# Mutations in a minibinder against RsmD

The target was the bacterial 16S rRNA (guanine(966)-N(2))-methyltransferase RsmD.

Target sequence: MRIISGSAKGRPILCPRGLRTRPTSDRVREAIFSIIGDRVKGTGVVDLFAGTGAYGLEALSRGALKTTFVDRSSTAARFIRKNAAVCRFESLSSVVTAPVVPFIINGGITDGTGLVFVDPPYGGSEGIKTLMALSENAKSLTGGLLVFECSSFDEPDVIPSGLEITDRRRYGDTAVIFLMVS

Starting binder sequence: MTEELARLLRAGEGASLEQLAEIFRARYQEARAESEEAAEQFRAGLRPVSRYLRAQGYSVREVQEFLVRVLD

The predicted pose of the binder on its target:
Amino acid sequence: MRIISGSAKGRPILCPRGLRTRPTSDRVREAIFSIIGDRVKGTGVVDLFAGTGAYGLEALSRGALKTTFVDRSSTAARFIRKNAAVCRFESLSSVVTAPVVPFIINGGITDGTGLVFVDPPYGGSEGIKTLMALSENAKSLTGGLLVFECSSFDEPDVIPSGLEITDRRRYGDTAVIFLMVS
Amino acid sequence: MTEELARLLRAGEGASLEQLAEIFRARYQEARAESEEAAEQFRAGLRPVSRYLRAQGYSVREVQEFLVRVLD
Repeated sequence: MRIISGSAKGRPILCPRGLRTRPTSDRVREAIFSIIGDRVKGTGVVDLFAGTGAYGLEALSRGALKTTFVDRSSTAARFIRKNAAVCRFESLSSVVTAPVVPFIINGGITDGTGLVFVDPPYGGSEGIKTLMALSENAKSLTGGLLVFECSSFDEPDVIPSGLEITDRRRYGDTAVIFLMVS
Repeated sequence: MTEELARLLRAGEGASLEQLAEIFRARYQEARAESEEAAEQFRAGLRPVSRYLRAQGYSVREVQEFLVRVLD
């Protein structure tokens, strides 16, 4: 896994064995950032369920202002810090070891955040809970874009108020849902 | 919606949404114990169940809480 484009293009992203059940492919990440386009430039980013930090680090490479990485795993947090150093983004990165929903409820998403990645574990309730928390606690995100990754079996049909689907993409068994925050 | 999930909805007639969620949760746990494929198909079936509940007048929030309870 590597940074695809931008100032850190070609830098490796290290992934510990057993940390994640299904890593997003470079192909899917490339397609997502093609859709995001120039919105990434100069904005704050939050990478929820960050894992290795691949989404948030790619955003920094493409001109994001800063990224906050959130993952409950201390192993994930350690690898995110290592990968940020490999990409030379330490000064633009904040790593928070915390469960995602409490992080949101406690005001962790701050003003200037224009882009949020949401890549929860498949098959549970974490995705739904996170979208609910974002809908209820994200005044600082008005006008921002959420990128929600899920299994194609788990695509949400009932969306919290204040979130509007603007695009849906399917890449094999992976679905990616783009939502605007109003 | 599968016939099984439709039967669960009918069997839960008169139950609170919370009680219905516990019925669906129990069936989801059985599907998970069977196989990953059975669990995936159960979750895919929740989309038409969600539409049905919305059509019955349950709010967006109520349906989301139902889904959280089923999948927790």

All structures and mutational effects described here were predicted computationally, and none was measured.

## Asp72 to Asn

Changing the binder's last residue, Asp72, to Asn sharply decreased predicted affinity. In the parent sequence, this aspartate hydrogen-bonded to target Ser125 and formed a salt bridge with target Lys129. The variant could not be placed reliably on the target. Asn has nearly the same shape as Asp but is neutral, which suggests that the negative charge mattered.

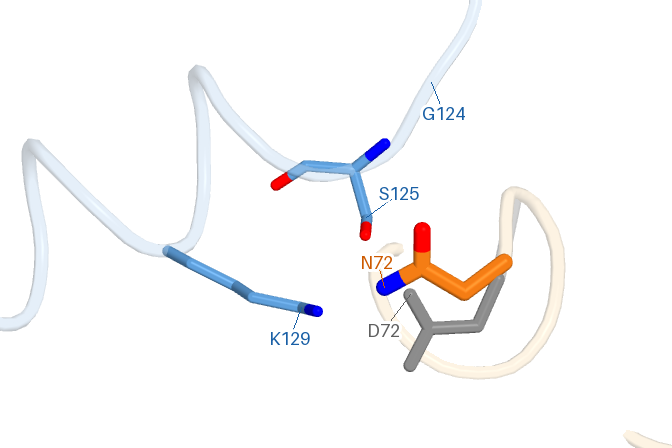
Binder Asp72 (gray) to Asn (orange), overlaid on the parent pose, with target Gly124, Ser125 and Lys129 in blue. Throughout, dashed lines are the polar contacts of just the one model drawn; the text goes by what most predictions agree on, which may be fewer bonds.

## Pro48 to Ala

The variant with Pro48 to Ala, in binder helix 3, ranked about level with the parent sequence. Neither residue made a consistent target contact. Alanine usually suits a helix better than proline, but no benefit appeared, and Pro48 stayed.

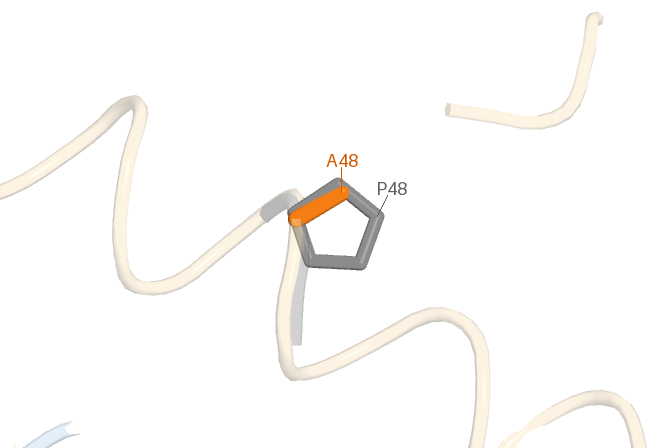
Binder Pro48 to Ala, with no target residue near enough to show.

## Val68 to Leu

Val68 to Leu, in binder helix 4, was computed to be strongly unfavorable. Valine had rested against target Ser125, Ile128 and Lys129, whereas leucine gave no dependable binding geometry. Both are hydrophobic, so the longer, differently branched leucine may have fitted poorly in the available space.

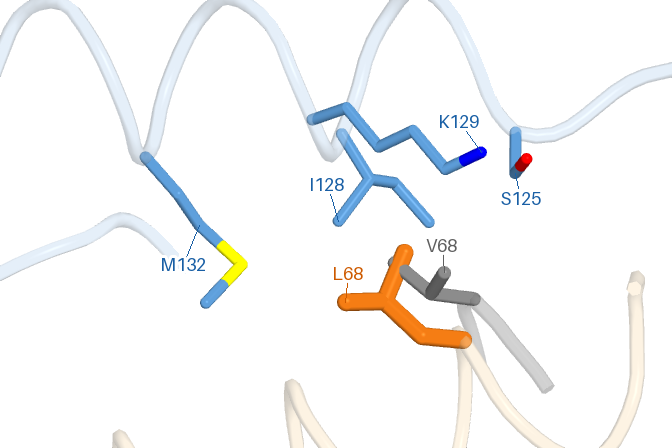
Binder Val68 to Leu beside target Ser125, Ile128, Lys129 and Met132.

## Ile23 to Met and Asp72 to Ser

Predicted affinity was much lower when binder Ile23 became Met and Asp72 became Ser. Ile23, in helix 2, had no persistent target contact, while serine could not reproduce the salt bridge from Asp72 to target Lys129. The binder's placement became uncertain. Loss of charge would agree with the Asn72 result, although a contribution from Met23 could not be excluded.

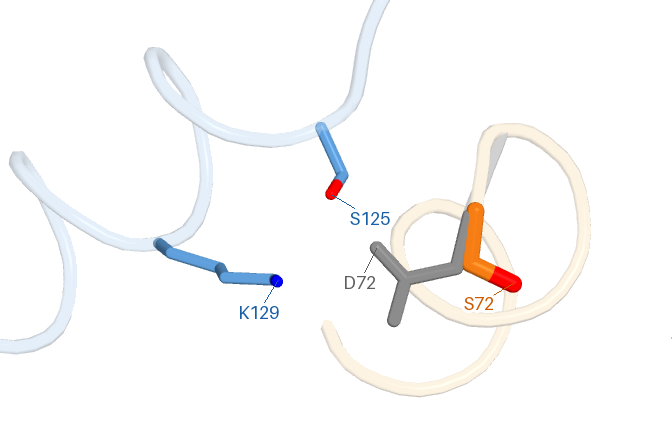
Binder Asp72 to Ser, overlaid on the parent pose, with target Ser125 and Lys129.

## Arg51 to Asn and Val68 to Trp

The binder carrying Arg51 to Asn and Val68 to Trp ranked far lower. Arg51, in helix 3, had lain against target Asp157 and formed a salt bridge with it. Asparagine removed that charge, while tryptophan added bulk where even leucine had fared badly. No convincing complex emerged, and either mutation, or both, could have been responsible.

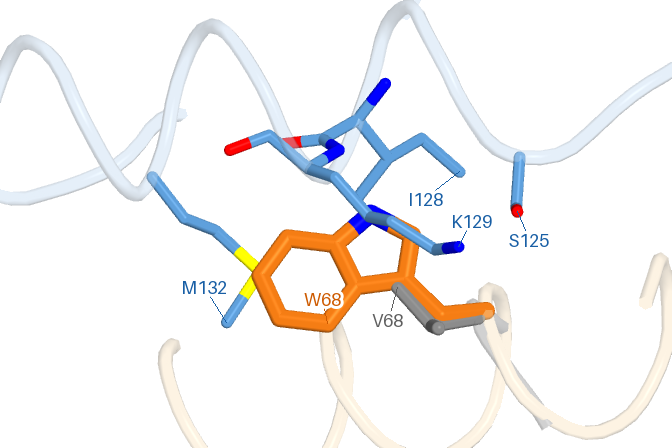
Binder Val68 to Trp, overlaid on the parent pose, with target Ser125, Ile128, Lys129 and Met132.

## Arg51 to Tyr

On its own, binder Arg51 to Tyr greatly decreased predicted affinity. The variant had no trustworthy bound arrangement. Tyrosine is large and can hydrogen-bond, but it offers no positive charge to target Asp157, so the missing salt bridge was a plausible cause.

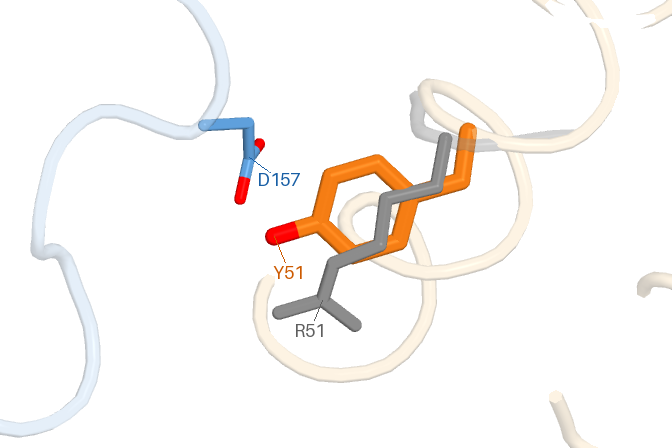
Binder Arg51 to Tyr near target Asp157.

## Tyr28 to Glu and Arg61 to Gln

Together, binder Tyr28 to Glu and Arg61 to Gln were computed to be highly unfavorable. Tyr28, in helix 2, had hydrogen-bonded to the backbone of target Gly123, and Arg61, in helix 4, had only grazed target Glu136. The variant's position on the target was unresolved. Both mutations made the binder more negative, perhaps a poor match for this acidic surface, but their effects were not separated.

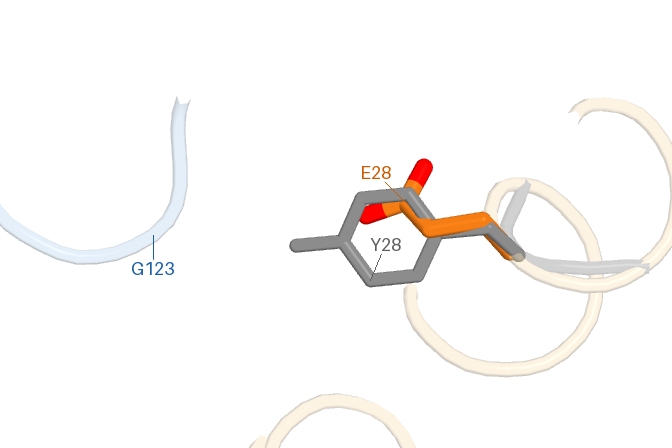
Binder Tyr28 to Glu, overlaid on the parent pose, with target Gly123.

## Glu40 to Phe and Glu65 to Val

With binder Glu40 to Phe and Glu65 to Val, predicted affinity was far lower. Glu40, in helix 3, had leaned on target Phe153, and Glu65, in helix 4, had brushed target Met132. Hydrophobic replacements might seem suited to such neighbors, yet the binder could not be placed with confidence. The contacts did not reveal why, or which mutation was to blame.

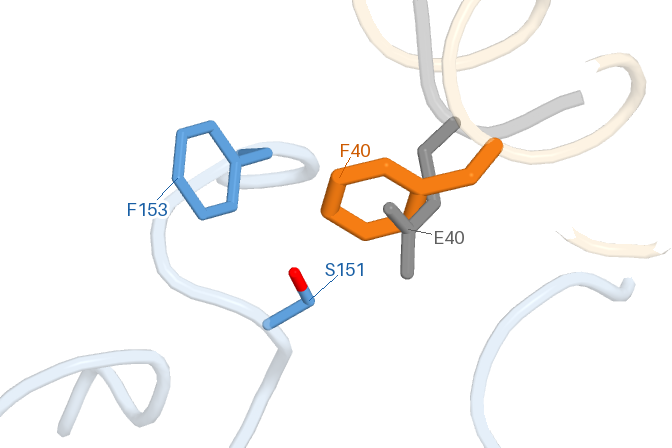
Binder Glu40 to Phe beside target Ser151 and Phe153.

## Tyr28 to Asn

Binder Tyr28 to Asn increased predicted affinity, and this variant became the parent sequence. The hydrogen bond to the backbone of target Gly123 disappeared, and Asn28 made no lasting target contact in its place. The tyrosine's bond was evidently dispensable, but the contacts at this position did not explain the gain.

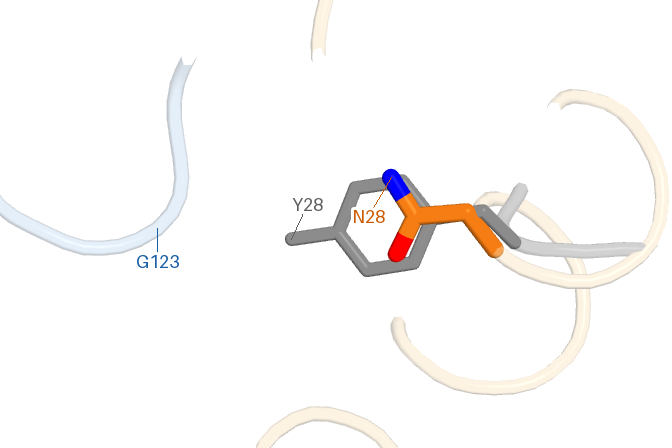
Binder Tyr28 to Asn near target Gly123.

## Ala31 to Leu

Ala31 to Leu, in binder helix 2, left predicted affinity essentially unchanged from the new parent sequence. Neither side chain engaged the target consistently, so the added hydrophobic surface apparently found no partner there. Ala31 was kept.

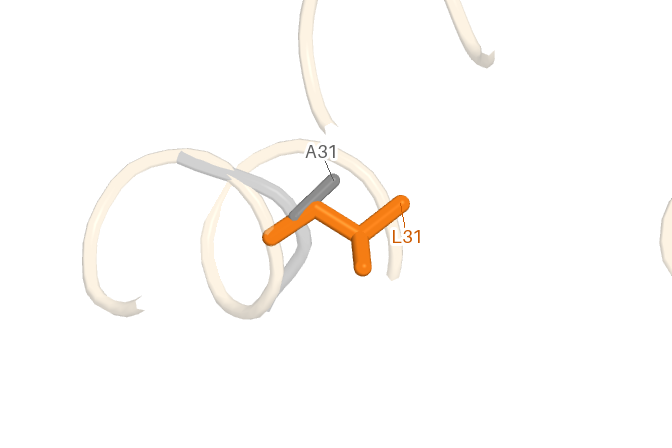
Binder Ala31 to Leu, with no target residue close enough to draw.

## Arg51 to Met

Mutating binder Arg51 to Met gave a variant that ranked lower. Methionine made only marginal contact with target Asp157, where arginine had supplied both packing and a salt bridge. As with tyrosine, the result suggested that a long side chain could not substitute for a positive charge.

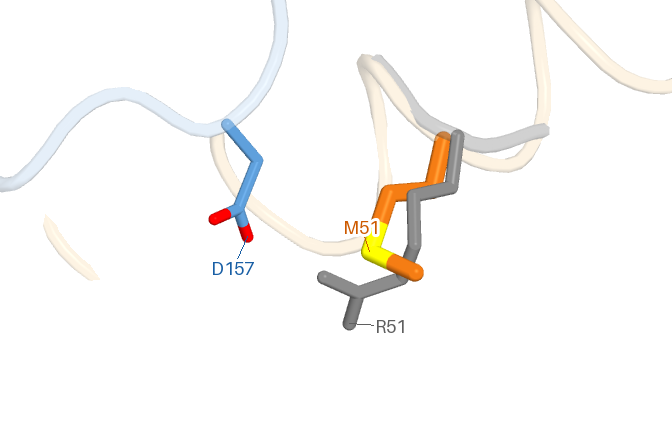
Binder Arg51 to Met near target Asp157.

## Arg47 to Asn

Predicted affinity decreased steeply with Arg47 to Asn in binder helix 3. Arginine had lain along target Glu155 and Asp157. Asparagine kept contact with Asp157 and added a hydrogen bond to the Glu155 backbone.

Elsewhere, however, binder Ala44 lost its packing and its backbone-to-backbone hydrogen bond with target Phe153, and binder Val63 lost contact with target Val158. The shorter side chain may have shifted how the binder sat, costing more than the new bond provided.

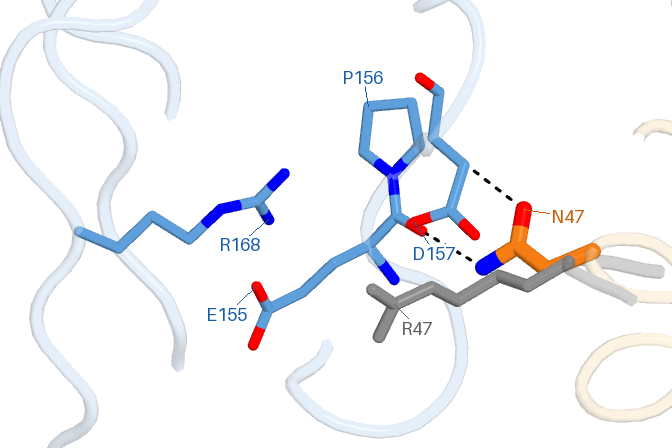
Binder Arg47 to Asn with target Glu155, Pro156, Asp157 and Arg168.

## Glu65 to Leu and Asp72 to Glu

The combination of binder Glu65 to Leu and Asp72 to Glu was computed to be unfavorable. Leu65 made fuller contact with target Met132, while Glu72 preserved the salt bridge to target Lys129 but lost the hydrogen bond to Ser125. The contacts of binder Ala44 with target Phe153, and of binder Val63 with target Val158, again disappeared. Length as well as charge may matter at position 72, although neither mutation was tested alone.

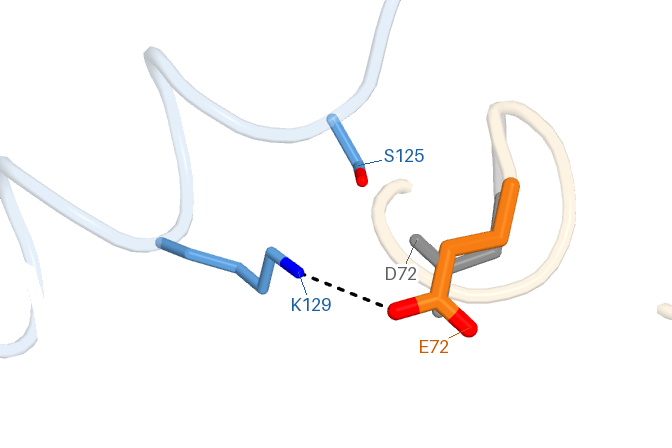
Binder Asp72 to Glu beside target Ser125 and Lys129.

## Arg25 to His and Gln64 to Leu

The binder with Arg25 to His and Gln64 to Leu ranked far higher, and both mutations joined Asn28 in the parent sequence. Position 25, in helix 2, had no regular target contact before or after. In helix 4, Gln64 had touched target Met132 and Pro160, and Leu64 packed against these as well as Ile128 and Val158.

These target residues form a nonpolar patch, which should suit leucine better than a polar amide. Improved packing was thus the likelier explanation, but no variant separated it from an effect of His25.

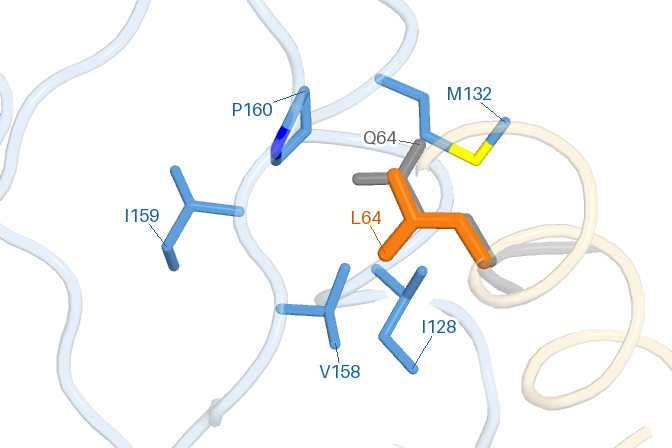
Binder Gln64 to Leu among target Ile128, Met132, Val158, Ile159 and Pro160.

## Ser50 to Ala

Ser50 to Ala, in binder helix 3, was computed to be roughly neutral and was not retained. Serine had made glancing contact with target Asp157 and Val158, and alanine only skimmed Val158. The hydroxyl group seemed to contribute little.

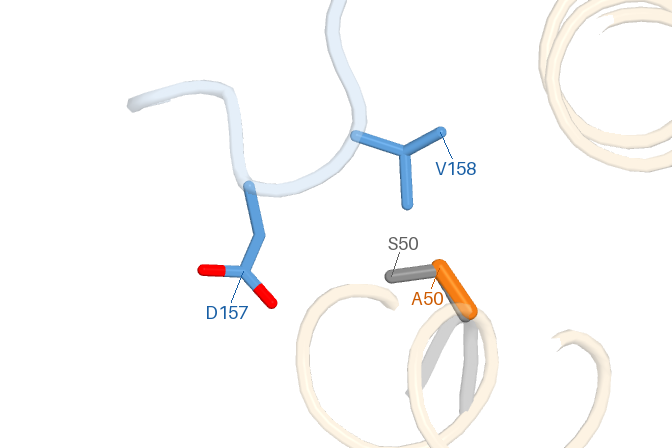
Binder Ser50 to Ala near target Asp157 and Val158.

## The final design

The best design carried Arg25 to His, Tyr28 to Asn and Gln64 to Leu. Its predicted affinity was much higher than that of the starting binder, and its interface was modelled with confidence.

Final binder sequence: MTEELARLLRAGEGASLEQLAEIFHARNQEARAESEEAAEQFRAGLRPVSRYLRAQGYSVREVLEFLVRVLD

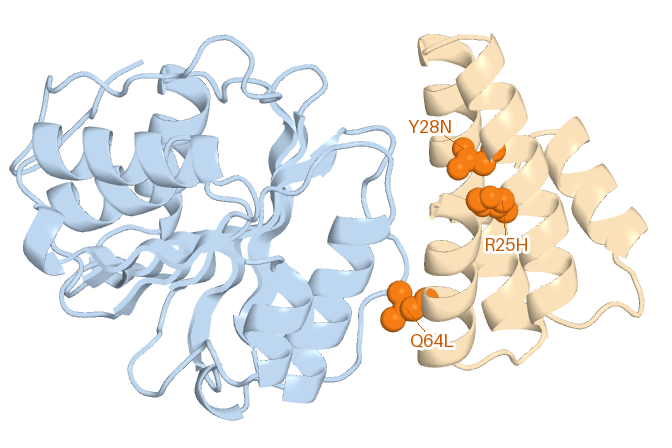
The final complex, with the target pale blue, the binder pale orange and the mutated side chains His25, Asn28 and Leu64 as orange spheres.

## What the predictions favor against RsmD

The predictions favored an aliphatic face on binder helix 4, with Val60, Val63, Leu64, Leu67 and Val68 covering target Ile128, Met132, Val158 and Pro160, and binder Leu71 resting on target Gly124 and Ser125. Leucine at 64, introduced with His25, accompanied the largest gain. Position 68 appeared to need a compact side chain such as valine.

Around this face, the preferred designs kept complementary charges, notably binder Arg51 against target Asp157 and binder Asp72 against target Lys129. Position 47 favored the long arginine, which in the final model hydrogen-bonded to the backbone of target Ser152 and Phe153. That model also linked binder Arg32 to target Gly123, Arg43 to target Asp154, Ala44 to target Phe153 and Arg61 to target Glu136, though none of these positions was tested individually.

Binder position 28 favored Asn over Tyr for unclear reasons, while the mutations at 31, 48 and 50 made little difference. The predictions argued against neutralizing binder positions 51 or 72, enlarging Val68, or shortening Arg47 to Asn.